Scientist: The target is a transcriptional regulator with an XRE-family HTH domain, from Rhodocyclales.

Target sequence: MAKSQVDDERQRARALTGERLRSARETNGFSQRQVAEVLGLTKLSVLQYEAGRTTFPTDLLPRLDLLGIDSAWVATGIPSLERKESRGVFSEVLTWVRREAAIHELQVSPEQEVDLAWFVFRRLSPQSDVGGLSPAVFEEALEAAEVGL

Starting minibinder: SREAELRRLRRKFARLQRWYERALRRYAEARDSGDVDAEKYWDKRIGQLKAFMGEVEAEIRALQ

This is the structural model for those sequences.
Amino acid sequence: MAKSQVDDERQRARALTGERLRSARETNGFSQRQVAEVLGLTKLSVLQYEAGRTTFPTDLLPRLDLLGIDSAWVATGIPSLERKESRGVFSEVLTWVRREAAIHELQVSPEQEVDLAWFVFRRLSPQSDVGGLSPAVFEEALEAAEVGL
Amino acid sequence: SREAELRRLRRKFARLQRWYERALRRYAEARDSGDVDAEKYWDKRIGQLKAFMGEVEAEIRALQ
């Protein structure tokens, strides 16, 4: 039934949020205890959130930002443009999209460039840069945006 | 459906093949002009395209 599918999706979402929380914590060099202190929680609670065993409270997301953790990305997997660093990465992705379009001799409108850049950007982690992007990524973006059919 | 997915993958492969053929021409032009940096660049892109085309070809084969 539809309820069973929703429960499976919720469990998957908890696991993904937990993985992103752990990744962000480790990338920033914090222990579970340090995160717990900032969140007003026990170390065990942080461990449970990272394992995806409990739902991370949405009212604690702003406190992750105090640690320099992109709380929107932890919650949704989509980096926030509230951060200057993320806007910089988006600008680099946009430049890369323009270069790729030129290389492949594609006519793309400014609106299409933004759509392609957004498709690529929203799939990056906050620590990513454009150096790992390839023609395969560009082709997938074109297909998703139905450009150059 | 399986047929719709095969049509999609075949169009994707055809696009990649055109990109690959263009990259081969640009590689040859760089080599003939002695432009070492451009030759290196296009050689890398040829490799990336070959790898991706191989992945798409495997997907097509899996659905046939």
């Amino acid at each position: 039934m539809a309820k069973s599918q929703v429960d499976d999706e919720r469990q998957r979402a908890r696991a993904l949020t937990g993985e992103r929380l752990r990744s962000a914590r480790e990338t920033n060099g914090f222990s579970q205890r340090q995160v717990a202190e900032v969140l007003g929680l026990t170390k065990l609670s942080v461990l449970q959130y990272e394992a995806g065993r409990t739902t991370f409270p949405t009212d604690l997301l702003p406190r992750l930002d105090l640690l320099g953790i992109d709380s929107a990305w932890v919650a949704t997997g989509i980096p926030s443009l509230e951060r200057k660093e993320s806007r910089g990465v988006f600008s680099e992705v946009l430049t890369w999209v323009r270069r790729e379009a030129a290389i492949h001799e594609l006519q793309v409108s400014p609106e299409q460039e933004v759509d392609l850049a957004w498709f690529v950007f929203r799939r990056l982690s906050p620590q990513s840069d454009v150096g790992g992007l390839s023609p395969a990524v560009f082709e997938e973006a074109l297909e998703a945006a139905e450009v150059g059919l | 459906s399986r047929e719709a997915e095969l049509r999609r993958l075949r169009r994707k492969f055809a696009r990649l093949q055109r990109w690959y053929e263009r990259a081969l021409r640009r590689y040859a032009e760089a080599r003939d002009s002695g432009d070492v940096d451009a030759e290196k660049y296009w050689d890398k892109r040829i490799g990336q395209l070959k790898a991706f085309m191989g992945e798409v070809e495997a997907e097509i084969r899996a659905l046939q």

All structures and binding outcomes here are computed predictions, not measurements.

What does K12->E + W19->E + Q48->G do to the binder?

Colleague: It ranks far lower, with no reliable binding pose, so the starting sequence remains the working design. On the binder's first helix, K12 forms salt bridges with target E139 and E143, and W19 rests against target H104, F138, E139 and L142. Glutamates there would bring negative charge to an acidic, partly hydrophobic surface. On the second helix, glycine removes the Q48 side chain that meets target P135 and may loosen the helix.

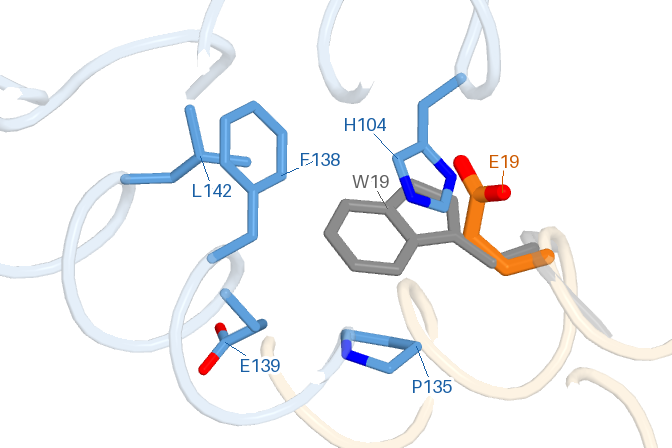
Binder W19->E near target H104, F138, E139 and L142, with the old side chain gray, the new one orange and target residues blue. These views use one predicted model apiece and draw its polar contacts as dashes; the discussion ignores those that don't recur across predictions.

Scientist: What about A38->L + R45->F + F52->K?

Colleague: This is expected to enhance affinity and becomes the working design. All three sit on the second helix. L38 reaches target I103, where alanine had no steady contact. F45 gives up arginine's salt bridge to target E100 and hydrogen bond to H104, and lies against H104, P135, A136 and E139. K52 trades phenylalanine's packing on target A136 and E139 for salt bridges to E139 and E140. Elsewhere, binder R8 loses its hold on target E143. Nonpolar groups meeting nonpolar surface and lysine meeting acids plausibly explain the gain, though their shares can't be separated.

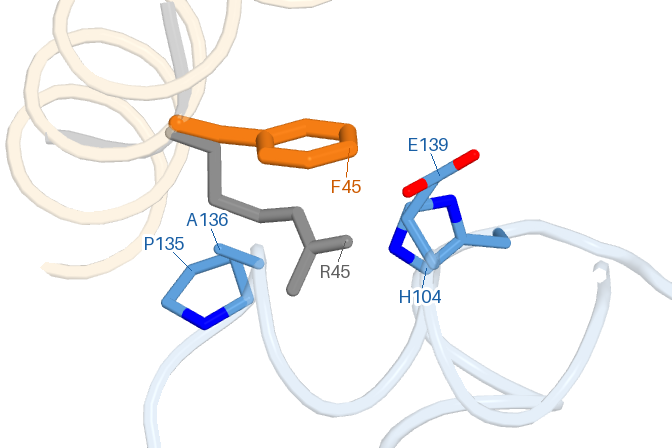
Binder R45->F beside target H104, P135, A136 and E139.

Scientist: How does W19->M + Q48->T fare?

Colleague: It scores far below the working design and is dropped. Binder W19 now spans target H104, E139, L142 and L149, and flexible methionine lacks its broad, flat face. Binder Q48 hydrogen-bonds to target S134 and the backbone of A136, which threonine may be too short to reach.

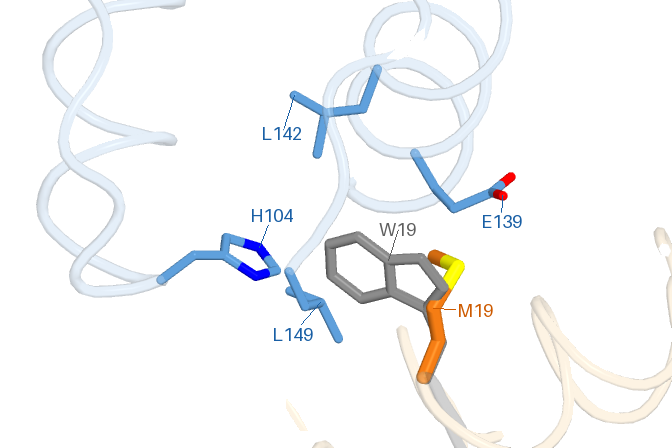
Binder W19->M with target H104, E139, L142 and L149.

Scientist: And L16->V + R22->H + L38->E?

Colleague: That comes out far behind in the prediction, so it isn't kept. Binder L16 only grazes target E139. R22, also on the first helix, hydrogen-bonds to the backbone of target H104 and touches L149, perhaps beyond histidine's reach. Glutamate at binder position 38 would set a charge against the target's hydrophobic I103.

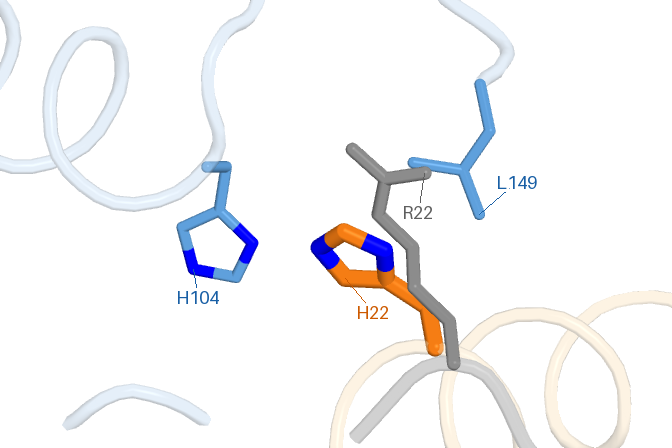
Binder R22->H near target H104 and L149.

Scientist: What happens with R15->T + Q48->I?

Colleague: The pair is expected to reduce affinity sharply and is set aside. Binder R15, on the first helix, pairs with target E139 and leans on E143, whereas threonine is short and uncharged. Isoleucine's side chain cannot make the hydrogen bonds of binder Q48. Either loss could matter.

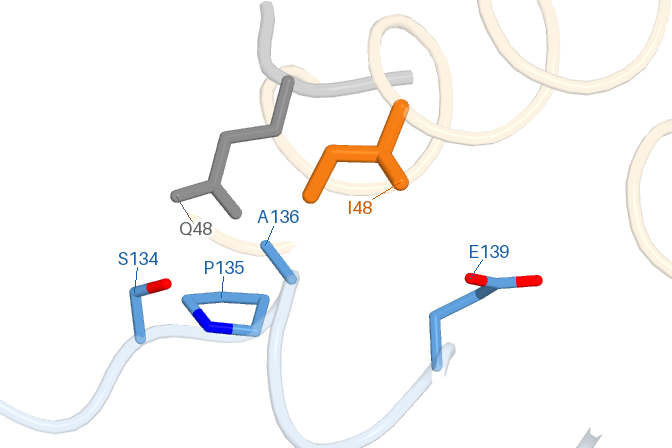
Binder Q48->I beside target S134, P135, A136 and E139.

Scientist: Where does L38->F + W42->F land?

Colleague: It ranks higher and takes over as the working design. These binder positions are a helical turn apart, and their partners stay the same: target I103 for F38, and I103 and H104 for F42. Meanwhile the salt bridge to target E105 passes from binder R26 to R22. Two phenyl rings may fit around I103 more snugly, but the contacts alone don't explain the gain.

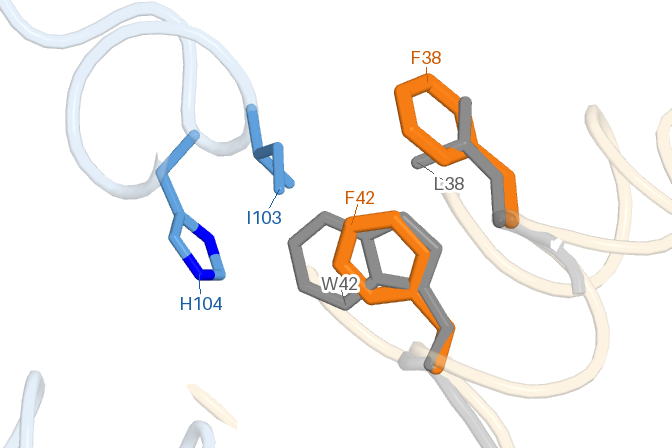
Binder L38->F and W42->F with target I103 and H104.

Scientist: What comes of Y41->W + F45->V?

Colleague: The variant scores far below the working design, which stays. Binder Y41, on the second helix, hydrogen-bonds to target E100 and H104 while also nestling against I103 and P135. Tryptophan is bulkier and lacks that hydroxyl. Valine would cover much less of the target's H104 and P135 than binder F45 does. Both substitutions probably disturb the same patch.

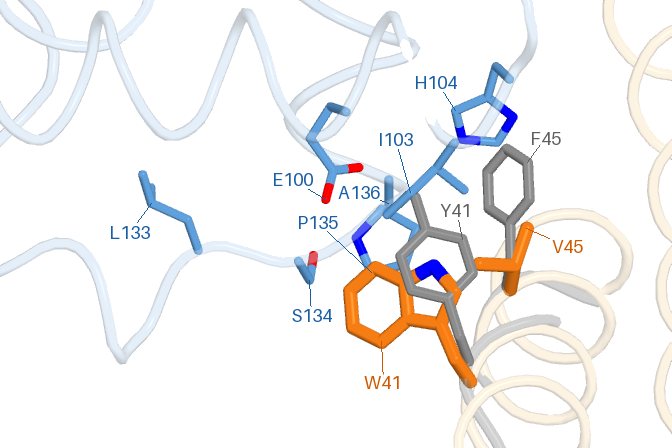
Binder Y41->W and F45->V near target E100, I103, H104 and P135.

Scientist: How about R22->Y + R26->E + F45->L?

Colleague: This round ranks far lower, and nothing carries forward. Binder R22 loses the charge that pairs with target E105. Glutamate cannot donate the hydrogen bond that binder R26 gives the backbone of target I103, and it may be repelled by E105. Leucine removes the ring at binder position 45. With no dependable pose, the blame can't be divided.

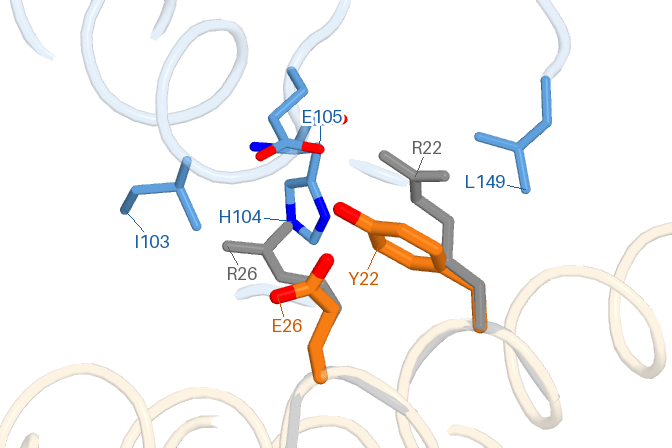
Binder R22->Y and R26->E near target I103, H104, E105 and L149.

Scientist: What is the result of W19->Y + E29->R + A51->T?

Colleague: It falls far behind in the prediction and is discarded. Neither E29 nor A51 of the binder touches the target steadily, so suspicion falls on position 19, where tyrosine offers a smaller ring and a polar hydroxyl near target L142 and L149. Indirect effects from the other two remain possible.

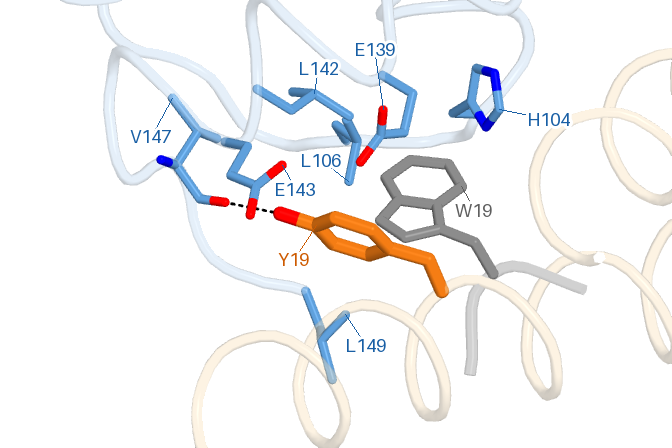
Binder W19->Y among target H104, E139, L142 and L149.

Scientist: And W19->Y + E29->R + S33->A?

Colleague: This too scores far below the working design and isn't adopted. Binder S33 has no lasting target contact. Lost tryptophan packing again seems likely, but both rounds also contain E29->R, so they cannot separate the two.

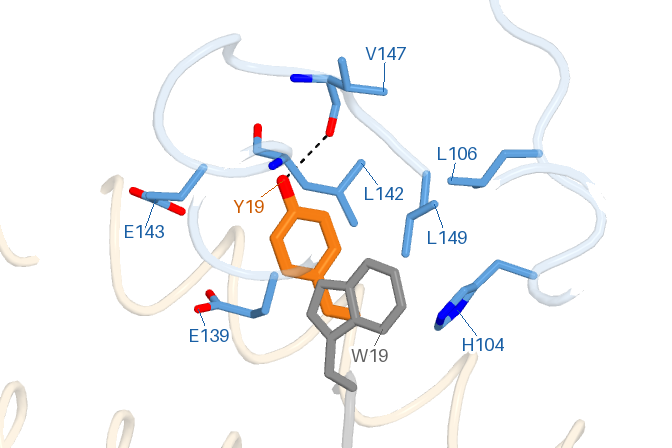
Binder W19->Y with target L106, E139, L142 and L149.

Scientist: What does R22->Q + K44->L + F45->L give?

Colleague: A large drop in expected affinity, leaving the working design unchanged. Glutamine cannot keep binder R22's salt bridge to target E105, while binder K44 only brushes target S134 and P135. F45->L appears in a second poor variant, hinting that hydrophobicity alone doesn't replace a flat ring against target H104 and P135.

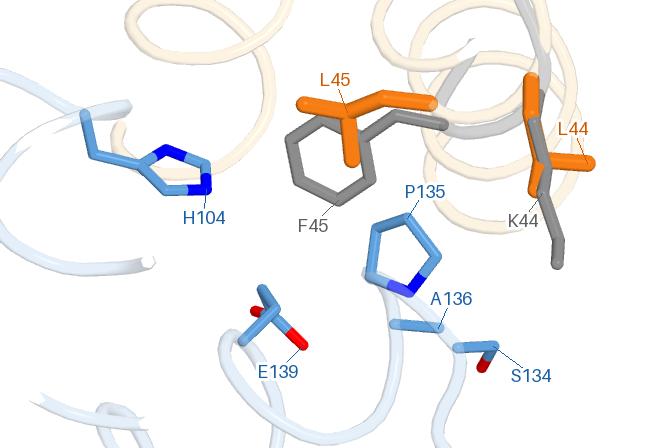
Binder K44->L and F45->L beside target H104, S134, P135 and A136.

Scientist: How does W19->Y + K44->E compare?

Colleague: It ranks far lower and is left behind. Binder K44 is peripheral, although reversing its charge could be unfavorable near an acidic target surface. Tyrosine at 19 now fares badly without E29->R, strengthening the inference that the larger ring matters against target L142 and L149.

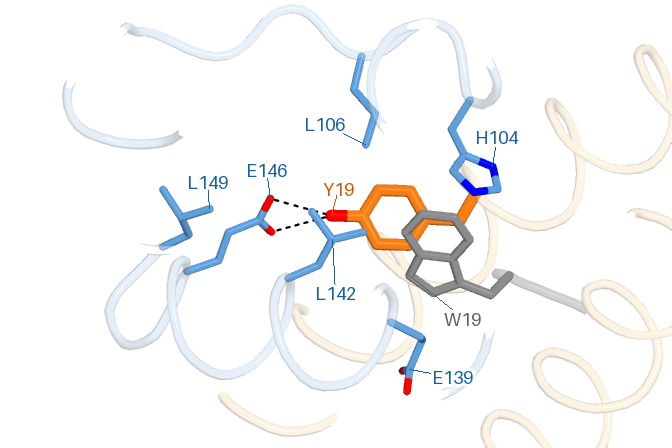
Binder W19->Y near target H104, L106, L142 and L149.

Scientist: What about W19->Y + Q48->E?

Colleague: The prediction puts it far behind, so the working design holds. Glutamate has the same reach as binder Q48 and could still accept hydrogen bonds from target S134 and the A136 backbone. That leaves the loss of binder W19's packing as the likelier cause.

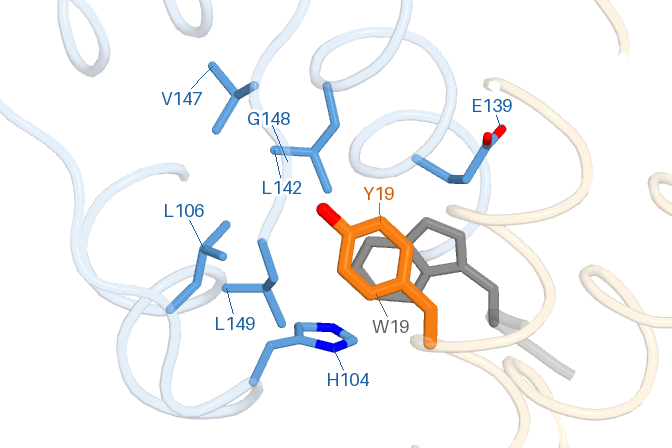
Binder W19->Y with target E139, L142, V147 and L149.

Scientist: And R22->Y + E29->R + Q48->E?

Colleague: This comes out ahead in the prediction and becomes the working design. Binder Y22 hydrogen-bonds to target H104 and lies against it and L149. It gives up arginine's salt bridge to target E105, but binder R29 now supplies one where E29 made no steady contact. Binder E48 keeps glutamine's contacts with target S134 and A136, and its charge may suit the exposed backbone NH at the start of that helix. Binder W19 loses contact with target H104, and K52 its salt bridge to E139.

Each substitution appeared earlier in a poor variant. That points to W19->Y as the problem beside R29 or E48, and to R26->E, F45->L or the missing E105 salt bridge beside Y22. No single substitution can claim this gain.

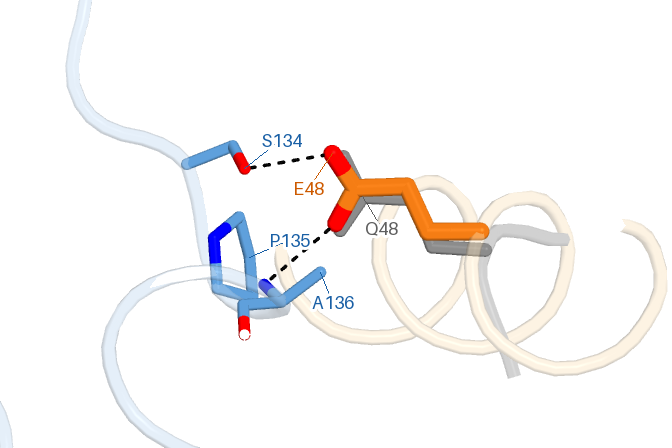
Binder Q48->E beside target S134, P135 and A136.

Scientist: What happens with Y22->F + F38->R + F45->L?

Colleague: It scores far below the new working design and is dropped. Phenylalanine lacks the hydroxyl that binder Y22 can offer target H104. Arginine replaces binder F38's ring with a charged side chain beside target I103, and leucine again shrinks the packing surface at binder position 45.

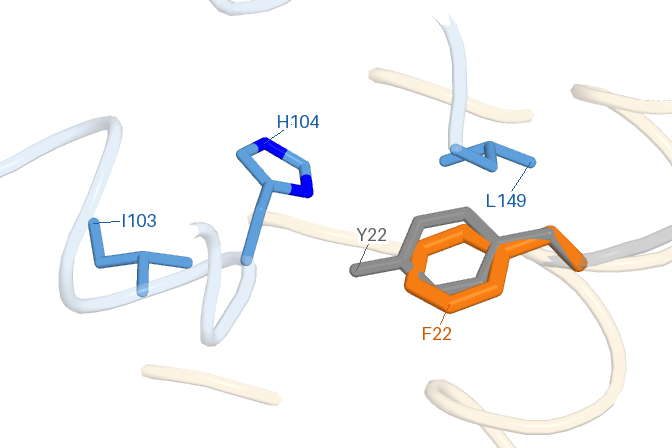
Binder Y22->F near target I103, H104 and L149.

Scientist: How does W19->A + F42->Q do?

Colleague: It is expected to reduce affinity greatly, so neither is kept. Alanine strips away the ring that binder W19 lays on target E139, L142 and L149. Glutamine puts a polar amide where binder F42 meets target I103 and H104. Both helices probably lose hydrophobic support.

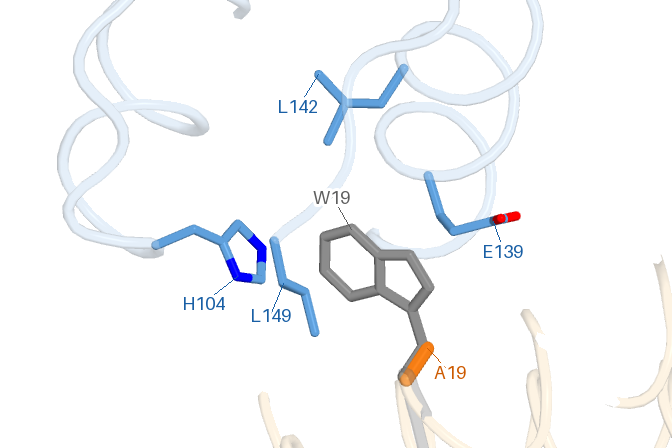
Binder W19->A with target H104, E139, L142 and L149.

Scientist: What about Y22->R + F42->Y + F45->R?

Colleague: That ranks far lower and isn't carried forward. It removes the rings of binder Y22 and F45 from around target H104 and adds a hydroxyl at binder position 42, near target I103. Both arginines made contacts in the starting design, so any mismatch probably depends on the residues now surrounding them.

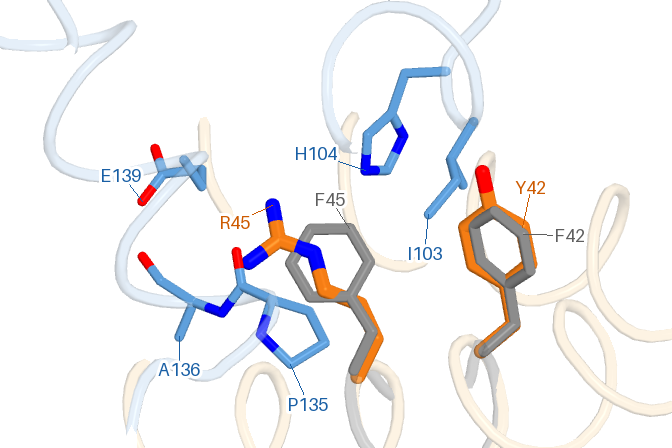
Binder F42->Y and F45->R near target I103, H104, P135 and E139.

Scientist: And W19->F + F45->Y + E48->Y?

Colleague: It comes out far behind in the prediction, and the working design stands. Phenylalanine offers target L142 and L149 less surface than binder W19. Tyrosine at 45 adds a hydroxyl that may crowd target P135 and A136, and at 48 it swaps a carboxylate hydrogen-bonded to target S134 and A136 for a bulky ring. Aromatic character alone doesn't seem to suffice.

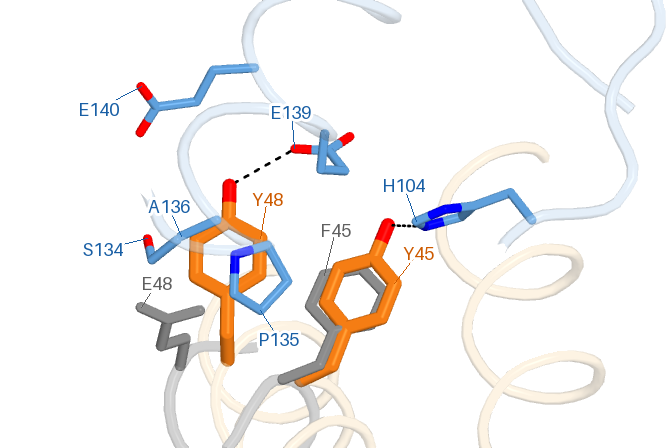
Binder F45->Y and E48->Y beside target S134, P135, A136 and E139.

Scientist: Which design is best overall?

Colleague: The one carrying R22->Y + E29->R + A38->F + W42->F + R45->F + Q48->E + F52->K. It ranks far higher than the start, with a confidently predicted interface.

Final sequence: SREAELRRLRRKFARLQRWYEYALRRYARARDSGDVDFEKYFDKFIGELKAKMGEVEAEIRALQ

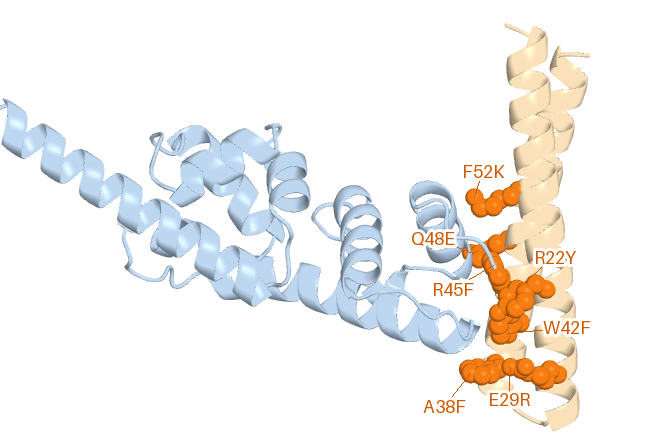
The whole final complex, with the target pale blue, the binder pale orange and side chains that differ from the start as orange spheres.

Scientist: So what does this target want from a binder?

Colleague: The predictions favor an aromatic center edged with polar contacts. Binder W19 covers target L142 and L149, and every variant replacing it ranks far lower. Binder F38 and F42 meet target I103, F45 lies on H104 and P135, and Y22 and Y41 combine packing with hydrogen bonds to H104, with Y41 also reaching E100.

Around these, the predictions favor positive side chains facing the target's acids: binder R15 for E139, R29 for E105 and K52 for E140. Binder R26 donates a hydrogen bond to the target's I103 backbone, and position 48 suits a glutamate or glutamine that reaches target S134 and A136.

They disfavor smaller side chains at binder position 19, aliphatic ones at 45, charge at 38 and acids facing the target's glutamates. Since every round changes several residues, these preferences are inferences, best supported for keeping W19.